# Side-chain preferences at a nanobody interface with a FeoA family protein

A phenylalanine projecting from a helix marks the site that this nanobody (VHH) is modelled to occupy on its target, a FeoA family protein from Eubacteriales. All structures and binding effects described here are computed predictions, and experiments might show something different.

Target sequence: MTLDSVKRGQRVKILSIPDDMIRTQAIRFGIAEGAVVTCREIVPAGPVVISLHNQEIAIGRKLAKNIMVEAVVSSPEKALPDKIE

Starting binder sequence: QVQLVESGGGLVQAGGSLRLSCAASGSLGGILEEGWYRQAPGKQRELVATIIFGAIYIYADSVKGRFTISRDNAKNTVYLQMNSLKPEDTAVYYCRHEIYRGGRTYVYWGQGTQVTVSS

Folding the sequences together gives this model.
Amino acid sequence: MTLDSVKRGQRVKILSIPDDMIRTQAIRFGIAEGAVVTCREIVPAGPVVISLHNQEIAIGRKLAKNIMVEAVVSSPEKALPDKIE
Amino acid sequence: QVQLVESGGGLVQAGGSLRLSCAASGSLGGILEEGWYRQAPGKQRELVATIIFGAIYIYADSVKGRFTISRDNAKNTVYLQMNSLKPEDTAVYYCRHEIYRGGRTYVYWGQGTQVTVSS
């Protein structure tokens, strides 16, 4: 599925980013194939907002439609599933 | 070659606002990234806000909701609107551009502008 089709609160793994130059620059901020991100908000007719590594990232809808992702099955985080962060 | 001219820094009270500007001139080529970084005394330089390819806007969590990065394409200028400033925002703020030209990437930094937030 594509990044623009995820739901608020969903965790997804990035599978591909379509533009080599965009992909290369995004790596500097941890936005890379294999990265797991959390969808924070999908603005109607606007950007997809995700979080990663203490960063908030807004991705334009046109680009988000071309970023391939897959849903993440529950990750084995440390056994503190509370709302600590 | 590219020149970055920063302006808008200064001394401001906590809760106040400042707007930083970074005017870019010269042979810009393809702009890959344009943004703001800061370095407080005794700390490493850190991301504040940046725009990748005009399509991805990235903010540090510490400034989300208070700072807004934007650009004026006609003026080749990137702005950082800083609202609700805190003493923790005290730092030298640097403009950074990365451009693609002739098959290579080039990184340019401004000289830095001091932002001081008093309590």

Residues are numbered sequentially along each chain, not by an antibody scheme. The phenylalanine, target Phe29, initially meets binder Glu33, Leu47, Thr50, Ile52 and Ile58. The target helix also presents Met21, Ile22, Gln25 and Arg28. Beside it, the target segment from Asn54 to Gly60 pairs through backbone hydrogen bonds with the binder's CDR2 strand and adjoining framework. Each trial modifies the best design so far, called the incumbent, and is judged against it.

## The nonpolar face and its flanking loops

Trial 1 changes binder Phe53 to Ile in CDR2, and predicted binding under this mutation is greatly impaired. The original ring rests against target Met21 and Ile22, whereas the variant cannot be placed reliably. A smaller side chain may cover this patch less well in the starting design, but there are no new contacts from which to confirm that.

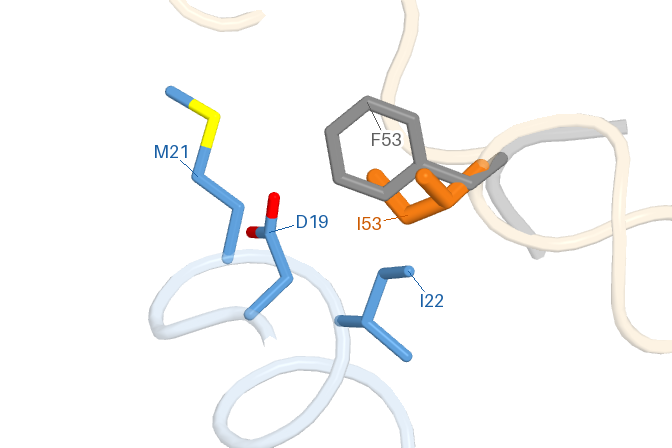
Binder Phe53 to Ile, with the old side chain in gray, the new one in orange, and target Asp19, Met21 and Ile22 in blue. Throughout, dashed lines are the polar contacts of just the one model drawn; only those that persist from model to model count as bonds in the text.

When binder Ile56 to Arg is introduced in trial 2, the modelled complex is much weaker. This CDR2 isoleucine lies against target Ile59 and Leu63, and with arginine no dependable binding geometry emerges. A long, charged side chain probably suits these aliphatic neighbours poorly.

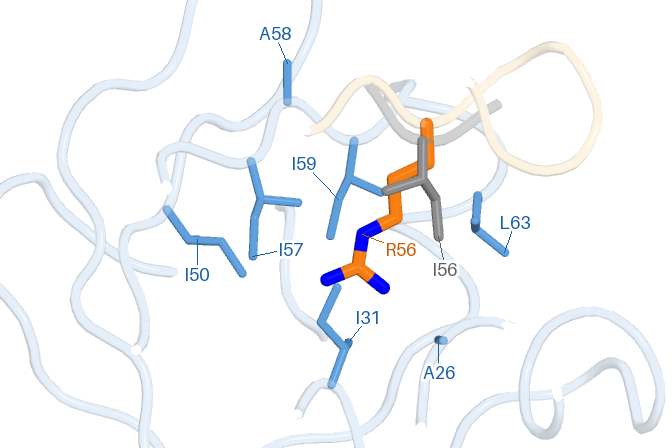
Binder Ile56 to Arg, overlaid on the earlier pose, with target residues including Ile57, Ile59 and Leu63.

In trial 3, binder Thr50 to Asn is predicted to hinder binding severely. Thr50, at the start of CDR2, touches target Phe29, but the variant's position on the target is uncertain. Exchanging threonine's methyl and hydroxyl groups for an amide may spoil a close fit against the ring.

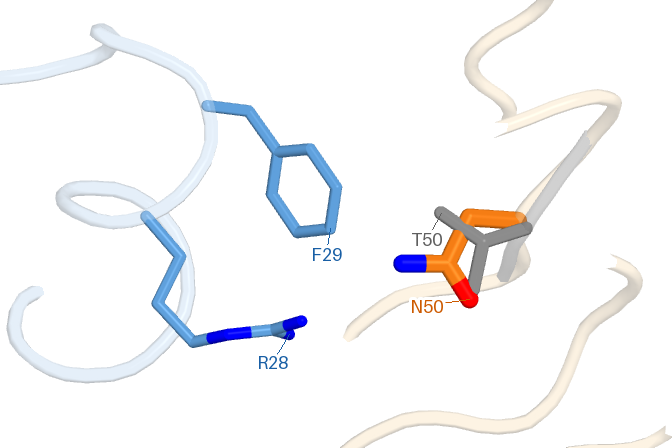
Binder Thr50 to Asn, overlaid on the earlier pose, with target Arg28 and Phe29.

Trial 4 combines binder Glu33 to Tyr in CDR1 with Tyr100 to Trp in CDR3, and with both applied, binding is expected to be sharply reduced. In the incumbent, Glu33 forms a salt bridge with target Arg28 and touches Phe29, while Tyr100 lies against target Met21. The variant has no well-defined placement. Tyrosine cannot keep the salt bridge and tryptophan needs more room, so either mutation could be responsible.

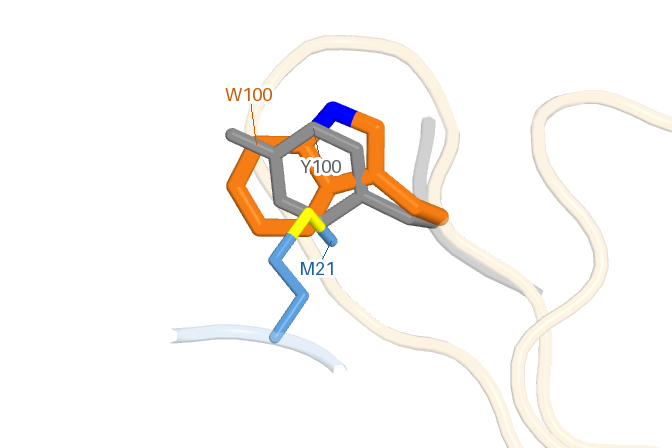
Binder Tyr100 to Trp, overlaid on the earlier pose, with target Met21.

## The paired strands and their neighbours

Trial 5 changes binder Tyr59 to Ser, and predicted binding is greatly improved. Both residues make the same backbone hydrogen bond from CDR2 to target Glu56, while elsewhere binder Glu33 loses its contact with target Phe29. These contacts do not explain the gain, although a small polar side chain may be easier to accommodate beside the paired strands. Ser59 is carried forward in the new incumbent.

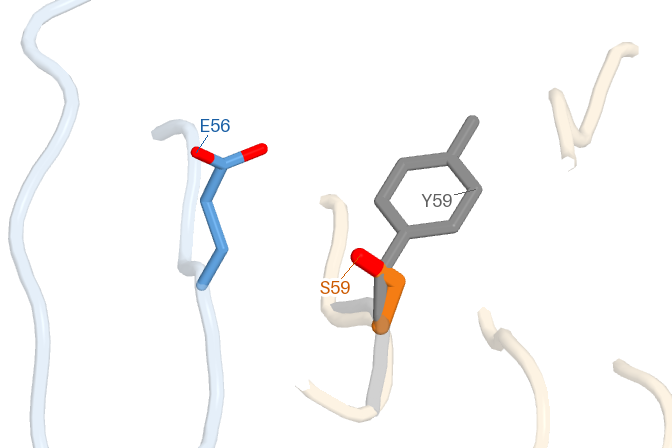
Binder Tyr59 to Ser, with target Glu56.

When binder Ala55 to Glu is introduced in trial 6, the modelled complex is tighter. This CDR2 position keeps its backbone hydrogen bond to target Gly60, and the carboxylate acquires no partner. Longer-range attraction to basic target residues just beyond Gly60 is conceivable, but no salt bridge appears. Glu55 joins Ser59 in the incumbent.

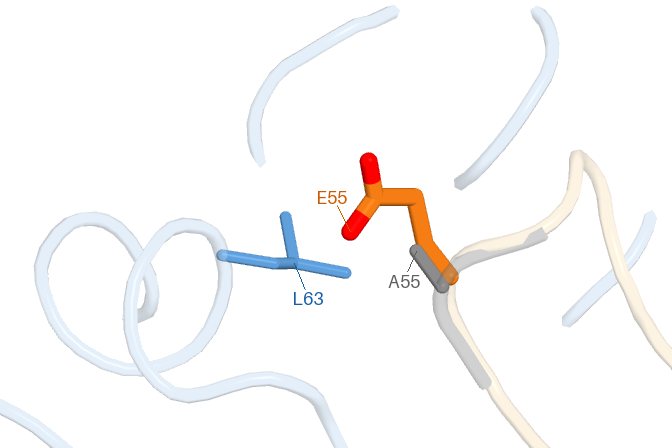
Binder Ala55 to Glu, with target Leu63.

In trial 7, binder Thr50 to Ile is predicted to hinder binding severely. Threonine contacts target Phe29, whereas the isoleucine variant has no trustworthy placement. Since both polar asparagine and nonpolar isoleucine fare badly, the constraint beside this ring is probably one of size and shape more than hydrophobicity.

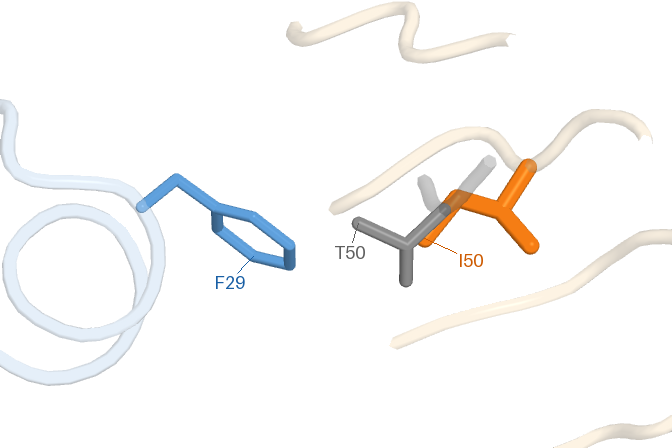
Binder Thr50 to Ile, with target Phe29.

With binder Ser59 to Gly applied in trial 8, binding is expected to be sharply reduced. Serine pairs with target Glu56 through its backbone, which glycine could in principle also do, yet the variant's binding geometry is unresolved. Glycine's flexibility may destabilize the strand, so the earlier benefit of serine does not imply that smaller is always better.

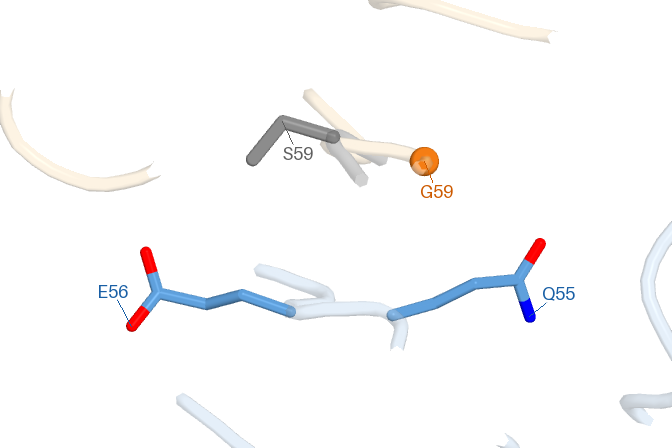
Binder Ser59 to Gly, overlaid on the earlier pose, with target Gln55 and Glu56.

Trial 9 changes binder Tyr57 to Phe in the CDR2 strand, and predicted binding is essentially preserved. The backbone hydrogen bond to target Ala58 persists. Phenylalanine keeps the ring and lacks only the hydroxyl, which therefore seems to contribute little. The incumbent retains Tyr57.

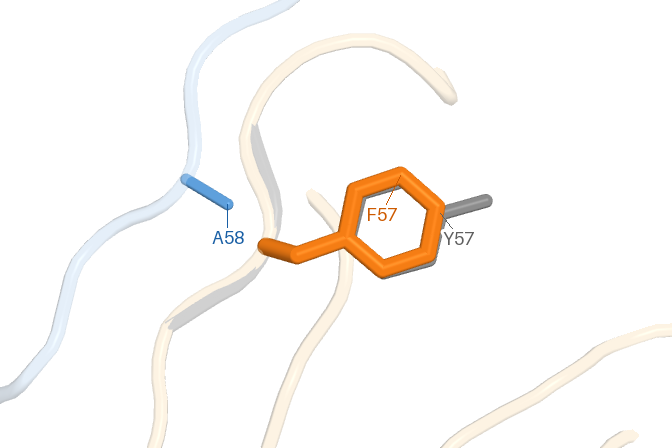
Binder Tyr57 to Phe, with target Ala58.

## From the helix rim to the strand edge

When binder Glu33 to Leu is introduced in trial 10, the modelled complex is weaker. Leucine packs against target Phe29 but gives up the salt bridge to Arg28. That arginine now pairs with binder Glu98 and loses its hydrogen bond to binder Tyr37, a framework contact present in the incumbent. Binder Leu32 also leaves target Met21, and binder Glu55 trades its backbone bond to target Gly60 for contact with Ile22. The original charge pair may therefore help to position the wider interface.

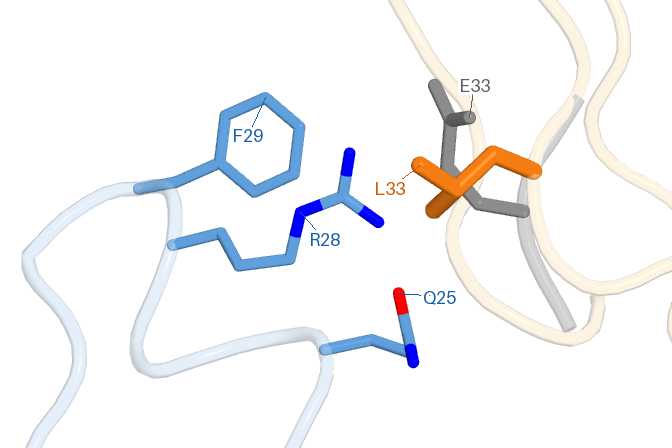
Binder Glu33 to Leu, with target Gln25, Arg28 and Phe29.

In trial 11, binder Ile58 to His is predicted to hinder binding severely. This CDR2 isoleucine reaches between helix and strand, touching target Phe29, Ile31, Gln55 and Ile57. The histidine variant cannot be positioned with confidence. A flat, polar imidazole is probably a poor substitute for a branched hydrocarbon in this largely nonpolar recess.

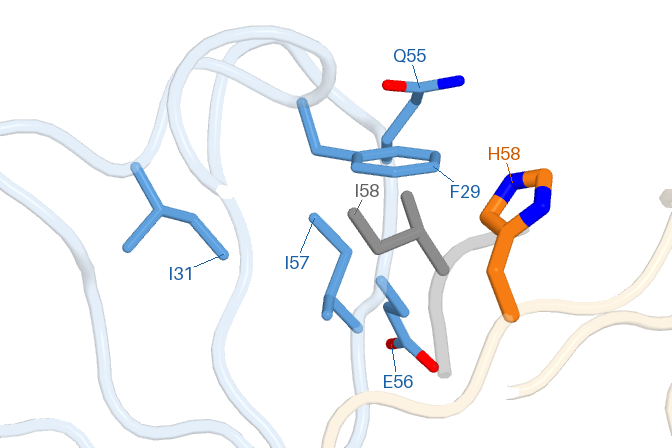
Binder Ile58 to His, with target Phe29, Ile31, Gln55, Glu56 and Ile57.

With binder Leu32 to Arg and Tyr57 to Asp applied together in trial 12, binding is expected to be reduced. Leu32 in CDR1 packs against target Met21 and Gln25, whereas arginine only grazes these residues and Thr24. Asp57 keeps the backbone bond to target Ala58, and binder Phe53 regains a contact with target Met21 that the incumbent lacks. Looser helix packing and aspartate's low strand propensity are both plausible costs, but their effects cannot be separated.

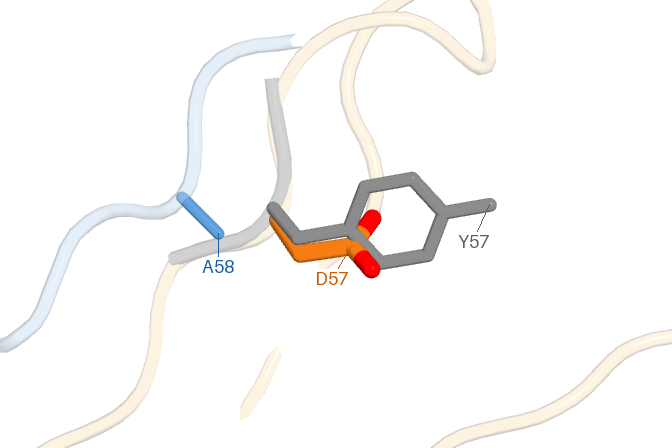
Binder Tyr57 to Asp, with target Ala58.

Trial 13 changes binder Tyr57 to Lys, and predicted binding is greatly impaired. The backbone bond to target Ala58 survives, and binder Glu33 recovers contact with target Phe29, so the contacts do not account for the loss. Given that phenylalanine is tolerated, an aromatic ring may support the strand, or a positive charge may be unfavorable here.

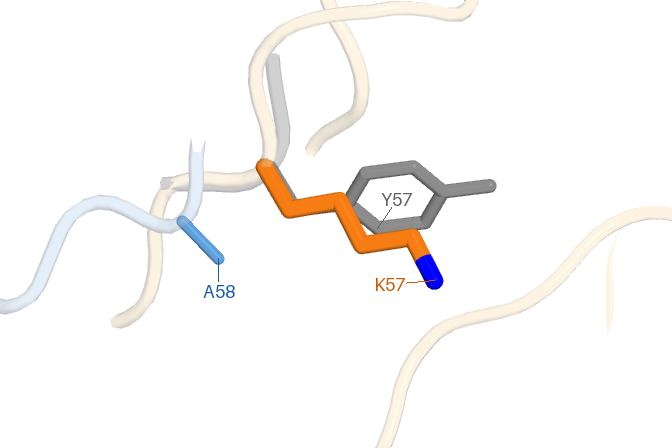
Binder Tyr57 to Lys, with target Ala58.

## CDR2 against the helix

When binder Phe53 to Ile is introduced in trial 14, now alongside Glu55 and Ser59, the modelled complex is tighter. The incumbent's phenylalanine packs only against target Ile22, whereas isoleucine reaches both Met21 and Ile22, which may explain the gain. The same mutation is strongly unfavorable in trial 1, so its effect depends on the surrounding sequence, perhaps through the way the loop sits on the helix. Ile53 enters the incumbent.

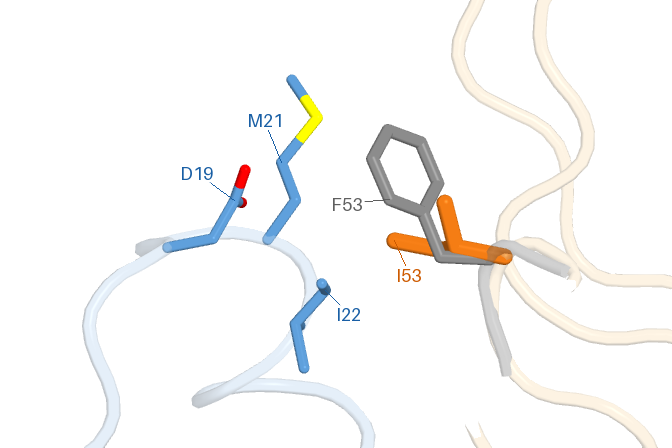
Binder Phe53 to Ile, with target Asp19, Met21 and Ile22.

In trial 15, binder Ile52 to Leu together with Ile53 to Pro is predicted to help binding. Leu52 keeps the packing against target Gln25 and Phe29. Pro53 leaves target Met21 and only brushes Ile22, while binder Ile56 loses contact with target Ile59. The gain is thus not explained by added contacts. Proline may stiffen the CDR2 turn, or leucine may fit the helix better, but neither can be credited alone. Both mutations are carried forward.

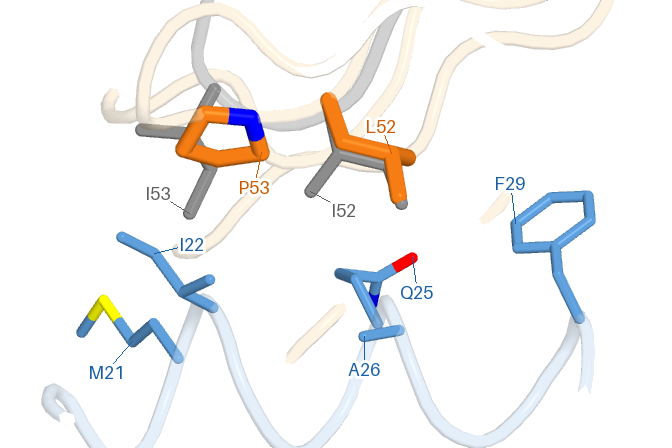
Binder Ile52 to Leu and Ile53 to Pro, with target Met21, Ile22, Gln25, Ala26 and Phe29.

With binder Thr50 to Ser and Tyr57 to Leu applied in trial 16, binding is expected to be sharply reduced. Serine lacks threonine's methyl group and makes only marginal contact with target Phe29, while Leu57 retains the backbone bond to target Ala58. Poorer packing at binder position 50 and loss of the ring at 57 would each be consistent with earlier trials, and either could contribute.

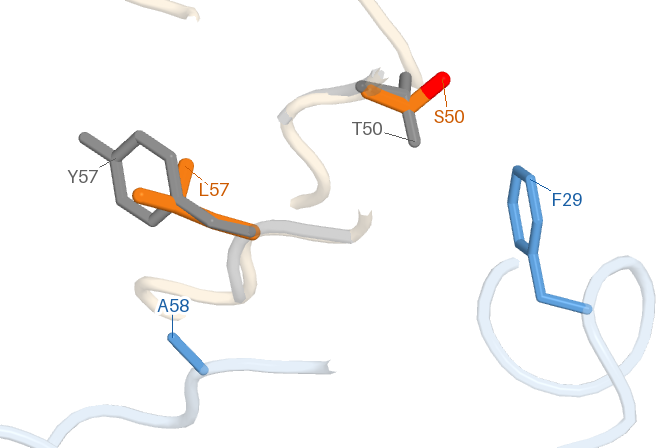
Binder Thr50 to Ser and Tyr57 to Leu, with target Phe29 and Ala58.

Trial 17 changes binder Leu52 to Gly, and predicted binding is greatly impaired. Leucine covers target Gln25 and Phe29, and without it no reliable arrangement of the complex is found. Removing the side chain probably leaves a gap against the helix and may also loosen the loop.

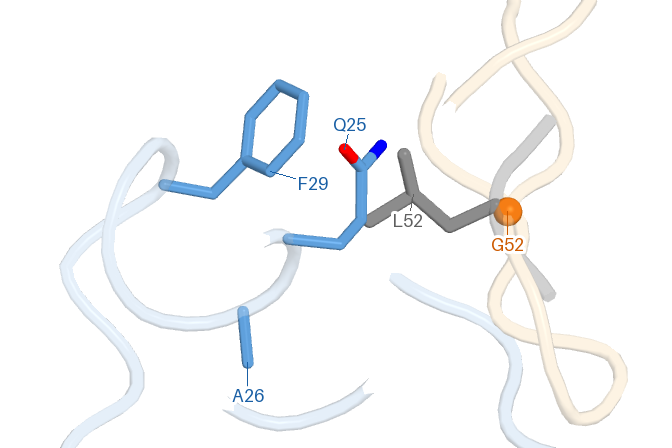
Binder Leu52 to Gly, with target Gln25, Ala26 and Phe29.

## The interface as a whole

The best design is the incumbent from trial 15. Relative to the start, it carries Ile52 to Leu, Phe53 to Pro, Ala55 to Glu and Tyr59 to Ser, all in CDR2. Its predicted binding is far better than that of the starting design, and its interface is modelled with confidence.

Final binder sequence: QVQLVESGGGLVQAGGSLRLSCAASGSLGGILEEGWYRQAPGKQRELVATILPGEIYISADSVKGRFTISRDNAKNTVYLQMNSLKPEDTAVYYCRHEIYRGGRTYVYWGQGTQVTVSS

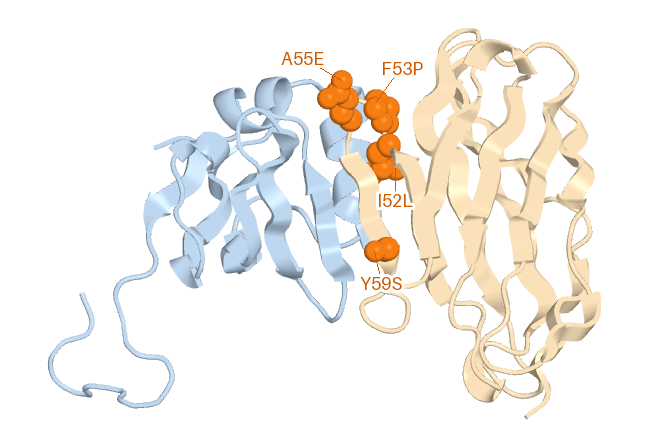
The whole final complex, with the target in pale blue, the binder in pale orange, and the side chains that differ from the start as orange spheres.

The predictions favor a binder that surrounds target Phe29 with closely fitted side chains: threonine at binder position 50, a branched aliphatic residue at 52 and isoleucine at 58. They also favor a nonpolar residue at binder position 56, against target Leu63, and glutamate at 33, opposite target Arg28. Leucine at binder position 32 covers target Met21 and Gln25, although its contribution is not isolated. Binder Leu52 and Pro53 are supported as a pair, and the preference at 53 depends on context.

Along the target strand, the favored design pairs its backbone through binder positions 55, 57, 59 and 61. Side chains matter even where that pairing persists, with glutamate preferred at 55, tyrosine or phenylalanine at 57, and serine at 59. The predictions argue against enlarging binder Thr50, removing the charge at 33, placing charged or polar groups at 56 or 58, putting lysine at 57, or introducing glycine at 52 or 59.